The starting design was a 119-residue nanobody modelled against the bacterial endoribonuclease YoeB. All structures and binding outcomes described here were computed, and none came from an assay.

Target sequence: MRNIVFEPKAFQDFNNWARDDKKVYGKIVGLIDDILRNPFDGIGKPEPLKYELKGCWSRRITDEHRLVYRINEDAVIVISCKFHYER

Starting nanobody: QLQLVESGGGLVQPGGSLRLSCEASGFAVSDLIMYWYRQAPGKQRELVAFILENGDSGYADSVKGRFTISRDNAKNTVYLQMNSLRPEDTAIYYCVTNRIRGFIMRFYWGKGTPVTVSS

Predicted structure:
């Protein structure tokens, strides 16, 4: 079973969601669980990203927010769990 | 090490109630976020309810108003009170937590307790 590894900003936002919006928090936890089972298919409309984020994947949290992650042999690396308009 | 043991499942008629228990060992239930998940036959598992370290709770829309998550820190136990049960609540119910060290998170799952809601 892969570990879940957060980049520092993603970790901060994940903890902030637990405090600020329990519905968003619950969705993110559900998406992470699904990624552990189905890294590239499943809920949240998994989509491969391009350009600077090539090799990363996106799942929809809400209309405004995306879960951006990358998979390697040992881990799911959560890069972002807040609005992803940045490159 | 960290262990979660669920109990309280069984067969119940529609409209009935059950209280599930999850006894934790290897950590204090107030130190981590605790979750209830369920998996119905042929379906993906879904998050049902959770309780944060500070005691705040969240629920899936499908169970809101009928289910209540709570905890007893002295018994190191988390509960799921399930009222007004429906056949669609039939599932294996899992107690779940995560542990975070640094930036690494890992989920830990109990073995599950089956609940059947049927006439």
């Amino acid at each position: 079973m892969r570990n879940i590894v957060f980049e520092p900003k993603a970790f901060q936002d994940f903890n902030n969601w637990a405090r600020d919006d329990k519905k968003v928090y619950g969705k993110i936890v559900g998406l992470i669980d699904d990624i552990l089972r189905n890294p590239f298919d499943g809920i949240g409309k998994p989509e491969p990203l391009k350009y600077e984020l090539k090799g990363c994947w996106s799942r929809r949290i809400t209309d405004e927010h995306r879960l951006v992650y990358r998979i390697n042999e040992d881990a799911v690396i959560v890069i972002s769990c807040k609005f992803h308009y940045e490159r | 090490q960290l262990q979660l043991v669920e109990s309280g499942g069984g067969l119940v008629q529609p409209g009935g109630s059950l209280r599930l228990s999850c006894e934790a060992s290897g950590f204090a239930v107030s130190d981590l976020i605790m979750y209830w998940y369920r998996q119905a036959p042929g379906k993906q598992r879904e998050l049902v309810a959770f309780i944060l370290e500070n005691g705040d709770s969240g629920y899936a829309d499908s169970v809101k108003g009928r289910f209540t998550i709570s905890r007893d820190n002295a018994k190191n136990t988390v509960y799921l009170q399930m009222n007004s049960l429906r056949p669609e609540d039939t599932a294996i119910y899992y107690c779940v937590t995560n542990r975070i060290r640094g930036f690494i998170m890992r989920f830990y799952w109990g073995k599950g307790t089956p609940v059947t809601v049927s006439s």

With each chain numbered sequentially, the binder's CDR3 lay along a target strand, F103 and M105 forming backbone hydrogen bonds with target F6 and I4. CDR1, CDR2 and framework residues covered the target's helical surface from K22 to R37. Each variant was made from, and compared with, the baseline, meaning the best binder up to that point.

The first mutation, I104T, replaced a CDR3 isoleucine resting against target N3. It was predicted to make the binder far stickier and entered the baseline. Threonine touched both N3 and V5 of the target, a small change that did not clearly explain so large a gain.

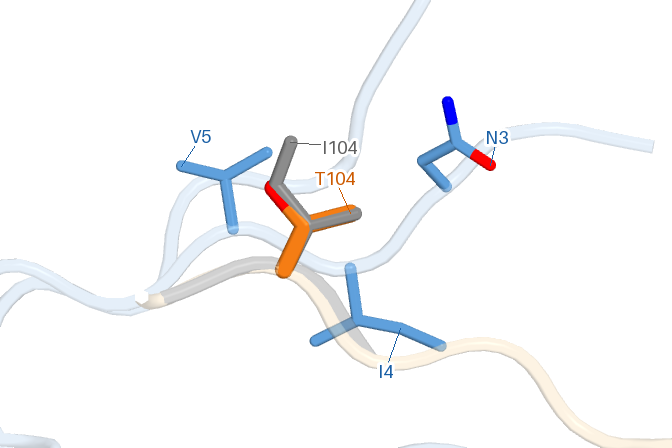
I104T beside target N3, I4 and V5, with the old side chain gray, the new one orange and target residues blue. The close-ups each come from a single predicted structure, whose polar contacts are dashed; the discussion ignores those that don't recur across predictions.

R106N shortened a CDR3 residue that hydrogen-bonded to target N3 and lay against it. The prediction was much weaker binding. Asparagine kept a hydrogen bond but lost the packing, suggesting that arginine's length or charge also mattered.

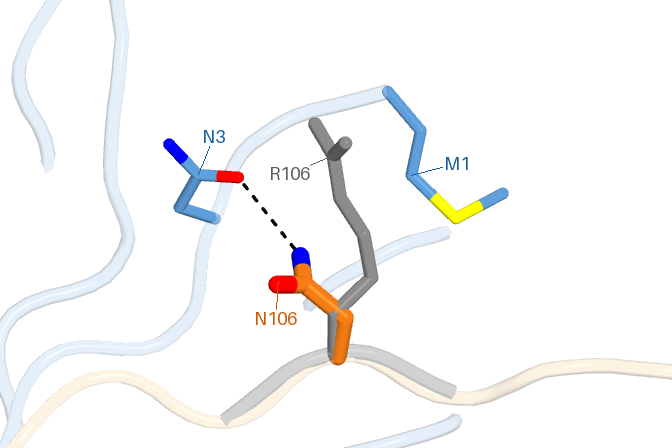
R106N near target M1 and N3.

F50R altered a CDR2 ring covering target K22, Y25 and G26, while R106E reversed the charge beside target N3. The pair appeared highly detrimental to modelled binding. The binder could not be placed reliably, so no contacts were available to explain the loss.

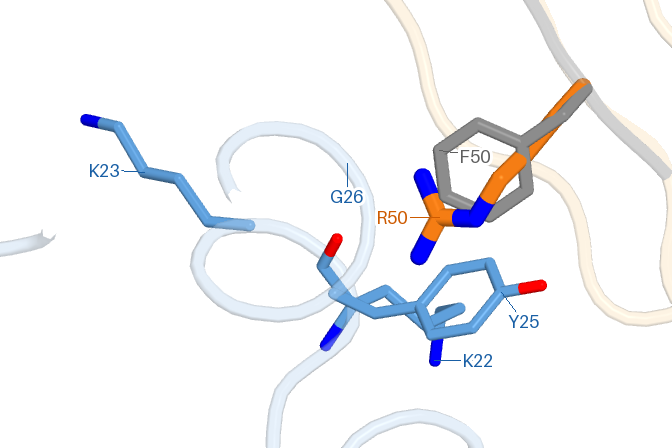
F50R laid onto the earlier design's pose, with target K22, K23, Y25 and G26.

S57T changed a CDR2 serine that grazed target K22, and F103Y added a hydroxyl to the CDR3 ring against target F6, P8 and F11. This variant was predicted to bind better and became the baseline. Both positions kept their contacts, leaving the source of the gain unclear.

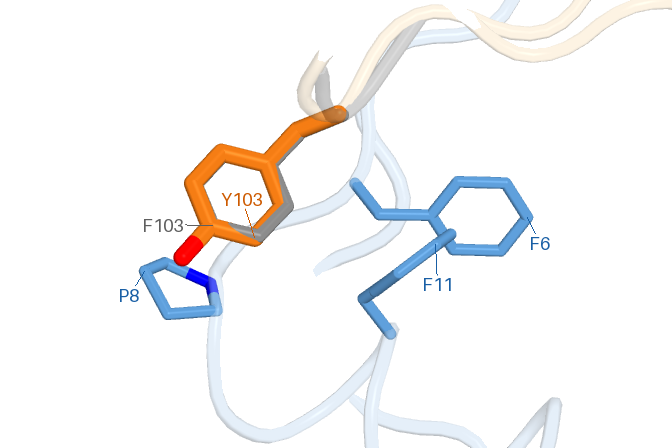
F103Y with target F6, P8 and F11.

In CDR3, N98W enlarged a residue that brushed target Y25, and M105V shortened one nestled against target I4, F6 and F14. Together they rendered the binder far less sticky in the model. No dependable pose emerged; tryptophan may have crowded the helix, or valine may have fitted the hydrophobic patch poorly.

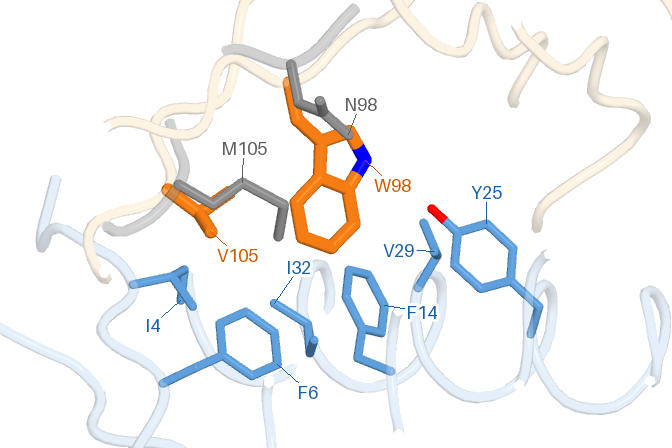
M105V and N98W with target I4, F6, F14, Y25, V29 and I32.

L52M replaced a CDR2 leucine touching target A18 and K22, while M105Y put a ring at the site facing target I4, F6 and F14. Predicted binding fell sharply. The binder's placement was uncertain, possibly because rigid tyrosine could not fit where flexible methionine had, although L52M may have contributed.

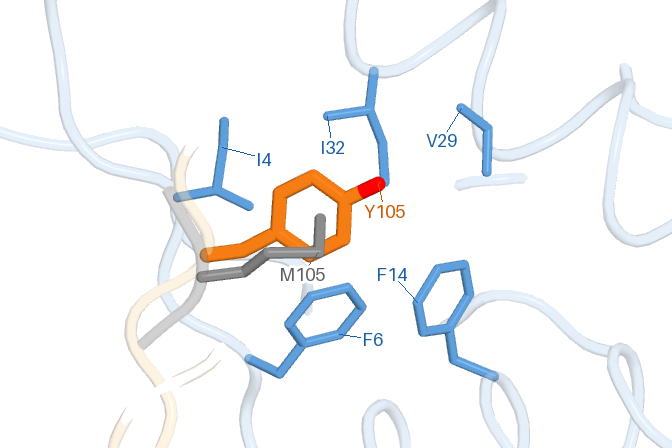
M105Y with target I4, F6, F14, V29 and I32.

F50W enlarged the ring over target K22, Y25 and G26, and G102R replaced a CDR3 glycine skimming target F11. The combination appeared very harmful to computed binding. Tryptophan hydrogen-bonded to the backbone of target K22 but left Y25, and arginine found no stable partner. Among other shifts, binder D56 lost its salt bridge to target K22. The larger ring may have disturbed CDR2, or CDR3 may have needed glycine's flexibility.

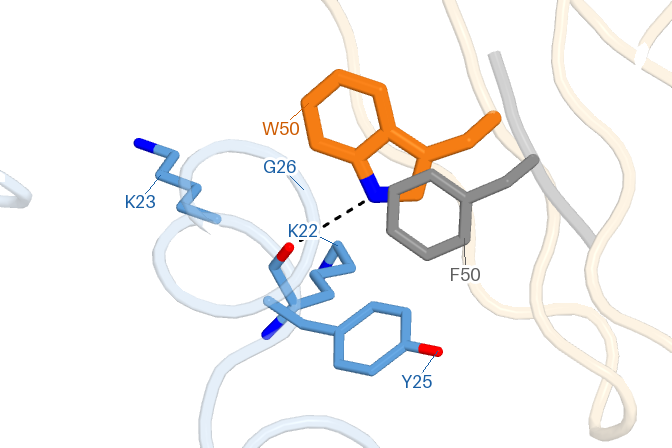
F50W with target K22, K23, Y25 and G26.

L52E introduced a charge where leucine met target A18 and K22, and R106Q removed the arginine bonded to target N3. The variant was expected to bind far worse. It had no reliable pose, and loss of either the nonpolar contact or the arginine could have been responsible.

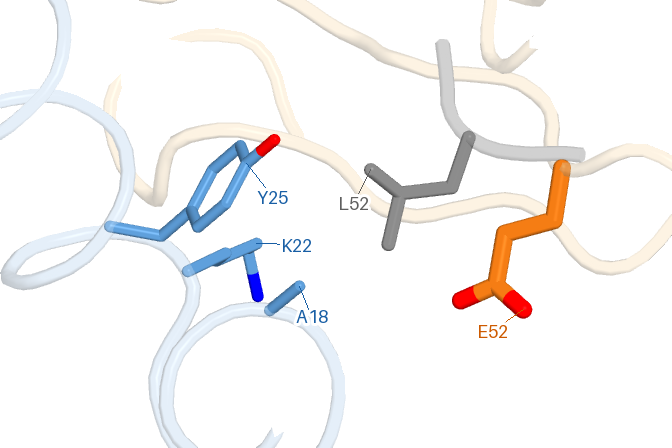
L52E with target A18, K22 and Y25.

I33V trimmed a CDR1 residue in marginal contact with target Y25, while I100F put a ring at a CDR3 position touching target F11. The pair made the binder stickier in the prediction and was carried forward. Valine settled against target Y25, as did binder L52, and phenylalanine reached target F6, F11 and F14. Fuller packing on this aromatic cluster plausibly outweighed contacts lost by binder L47, Y103 and M105, though neither mutation was tested alone.

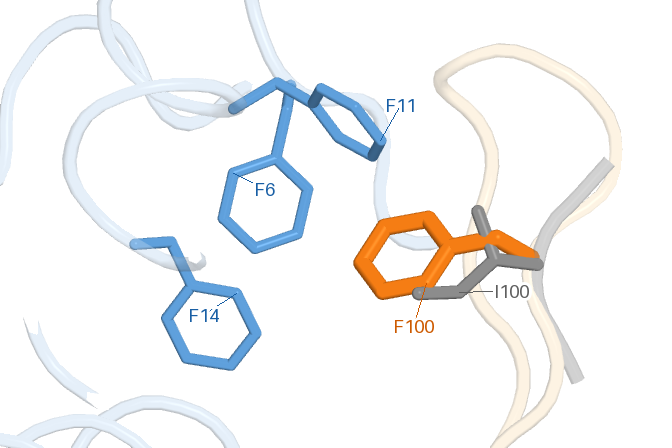
I100F with target F6, F11 and F14.

M105I substituted a branched side chain for the methionine against target I4 and F6. The computed result was a large drop in binding. Isoleucine retained those contacts and the backbone hydrogen bond, but binder F107 lost target L36, while binder L47 and T104 gained packing. Branching may have shifted CDR3, although the contacts explained little of the drop.

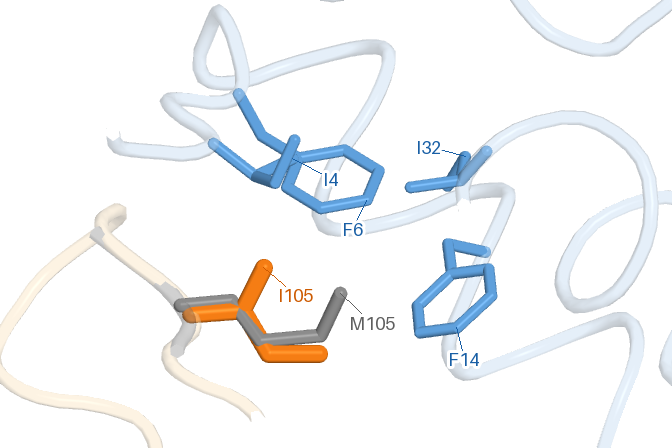
M105I with target I4, F6, F14 and I32.

Y35P removed a CDR1 tyrosine that hydrogen-bonded to target Y25 and leaned on V29, and G102L added bulk at the edge of target F11. The pair appeared severely detrimental to predicted binding. No trustworthy pose was found. Proline could not supply tyrosine's hydrogen bond and may have distorted the backbone, while leucine may have constrained CDR3.

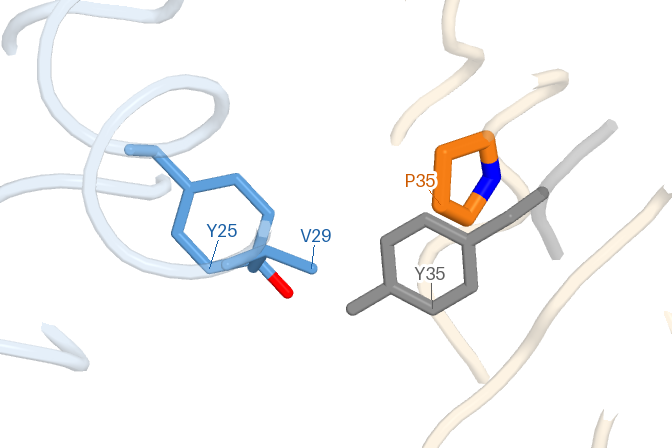
Y35P with target Y25 and V29.

L32N changed a CDR1 residue with no consistent target contact, and T104I restored the original isoleucine beside target N3. This variant was modelled to bind about as well as the baseline and was not kept. Asparagine remained uninvolved and isoleucine still met target N3. Added packing by binder M105 may have offset contacts that binder L52 and D56 lost with target K22.

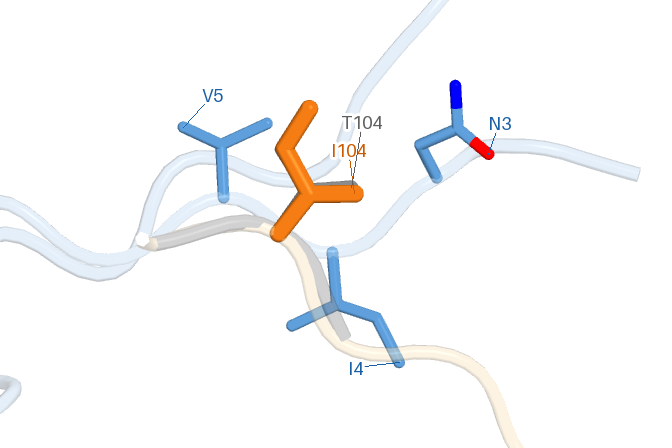
T104I with target N3, I4 and V5.

G102Y replaced the glycine grazing target F11, and R106S shortened the residue bonded to target N3. They left the binder less sticky in the model. Tyrosine made only glancing contact and serine lost the hydrogen bond, a plausible cost despite extra packing by binder Y103 and M105.

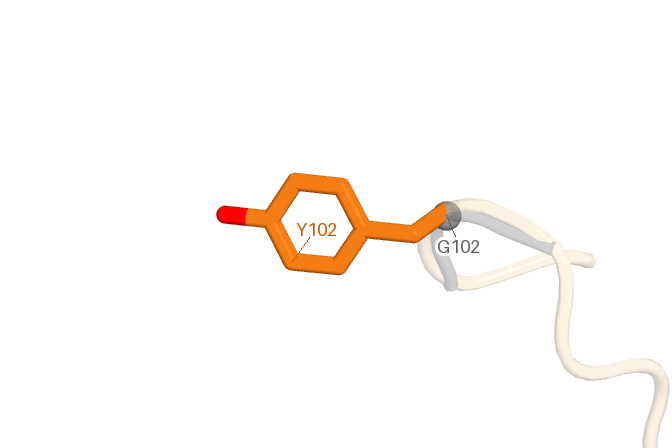
G102Y, with no target residue close enough to be drawn.

E53P altered a CDR2 residue lacking a steady target partner, while T104V swapped a hydroxyl for a methyl beside target N3. Predicted binding was essentially unchanged, and the baseline stood. Proline made no lasting contact and valine only brushed target N3, I4 and V5, suggesting that the hydroxyl was dispensable here.

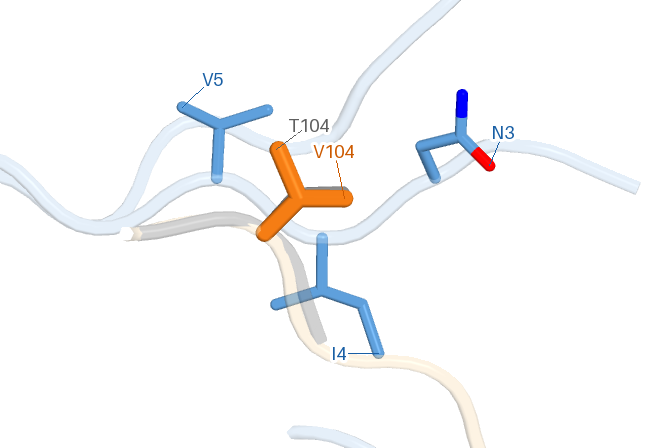
T104V with target N3, I4 and V5.

D56P removed a CDR2 aspartate that lay against target K22 and formed a salt bridge with it. The mutation appeared inconsequential for computed binding and was not retained. Proline preserved the packing without the charge, implying that the salt bridge contributed little.

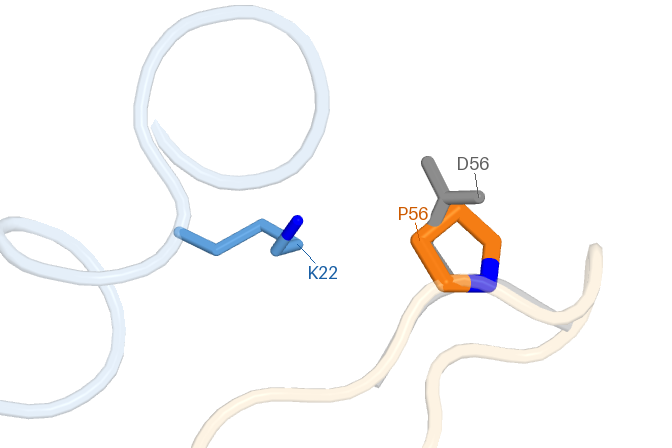
D56P with target K22.

Y103N removed the ring against target P8 and F11, and M105L replaced the methionine against target I4 and F6. The variant was predicted to bind much worse. Both backbone hydrogen bonds survived, and asparagine added a bond to the backbone of target F6, but the ring's packing vanished. Leucine kept methionine's contacts, while binder Q44 and F107 lost target R37 and I4, respectively. Strand pairing alone was apparently insufficient.

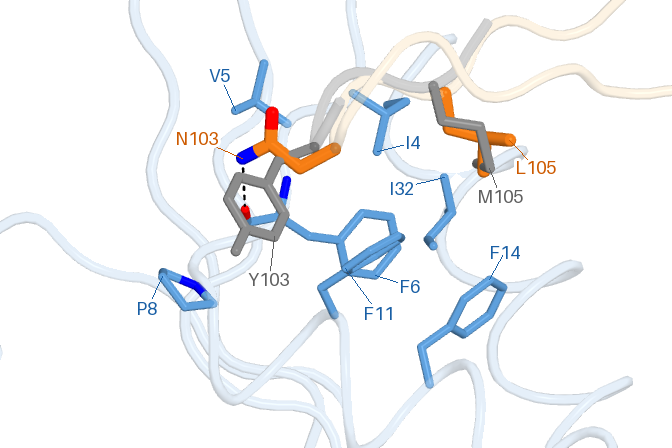
Y103N and M105L with target I4, V5, F6, P8, F11, F14 and I32.

T104I, now alone, replaced the threonine touching target N3. It left the modelled binder about as sticky as the baseline, which was retained. Isoleucine kept that contact, while target K22 lost its contacts with binder D56 and gained a hydrogen bond from the backbone of binder T57. Threonine's early advantage therefore seemed to depend on the surrounding sequence.

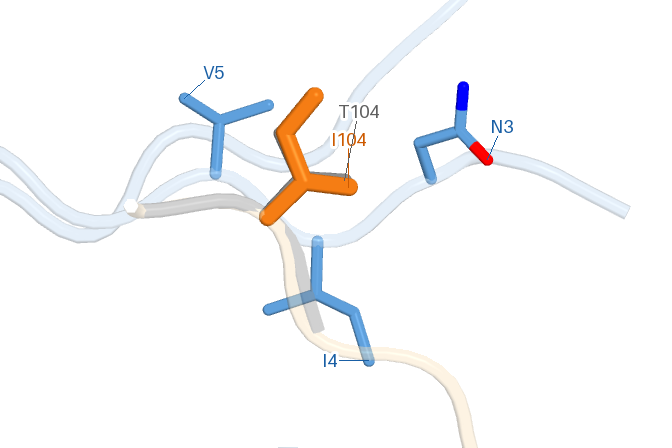
T104I beside target N3, I4 and V5.

The best design overall combined I33V, S57T, I100F, F103Y and I104T. It was predicted to bind far better than the starting nanobody, with a confidently modelled interface.

Final nanobody: QLQLVESGGGLVQPGGSLRLSCEASGFAVSDLVMYWYRQAPGKQRELVAFILENGDTGYADSVKGRFTISRDNAKNTVYLQMNSLRPEDTAIYYCVTNRFRGYTMRFYWGKGTPVTVSS

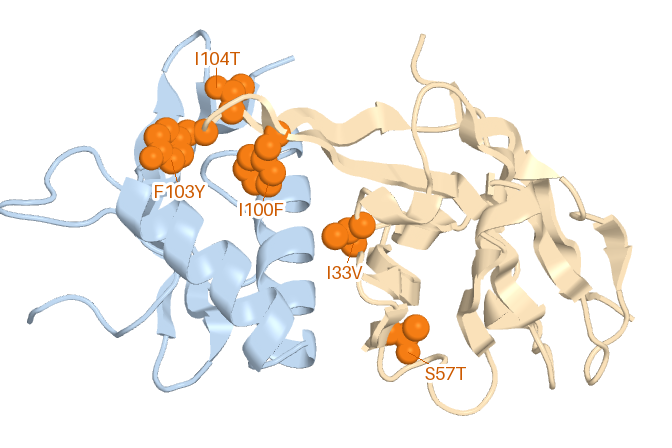
The final complex, with the target pale blue, the binder pale orange and side chains that differ from the start as orange spheres.

Overall, the predictions favored a CDR3 that paired its backbone with target I4 and F6 and covered the neighboring hydrophobic surface. That meant aromatic rings at binder positions 100 and 103, methionine at 105, phenylalanine at 107, and arginine at 106 beside target N3. Position 104 accepted threonine, isoleucine or valine in the later baseline. Along the target's helical surface, the favored binder used nonpolar V33 and L52, aromatic Y35 and F50, and a salt bridge from R45 to target D33, although R45 and F107 were never varied. The charge at binder position 56 appeared optional.

The clearest changes to avoid were M105I and R106N, each of which alone sharply reduced predicted binding. Every other variant altering those positions also fared worse, as did those replacing binder Y35, F50, L52 or G102 or removing the ring at 103, but these mutations came in pairs and their individual costs remained unresolved.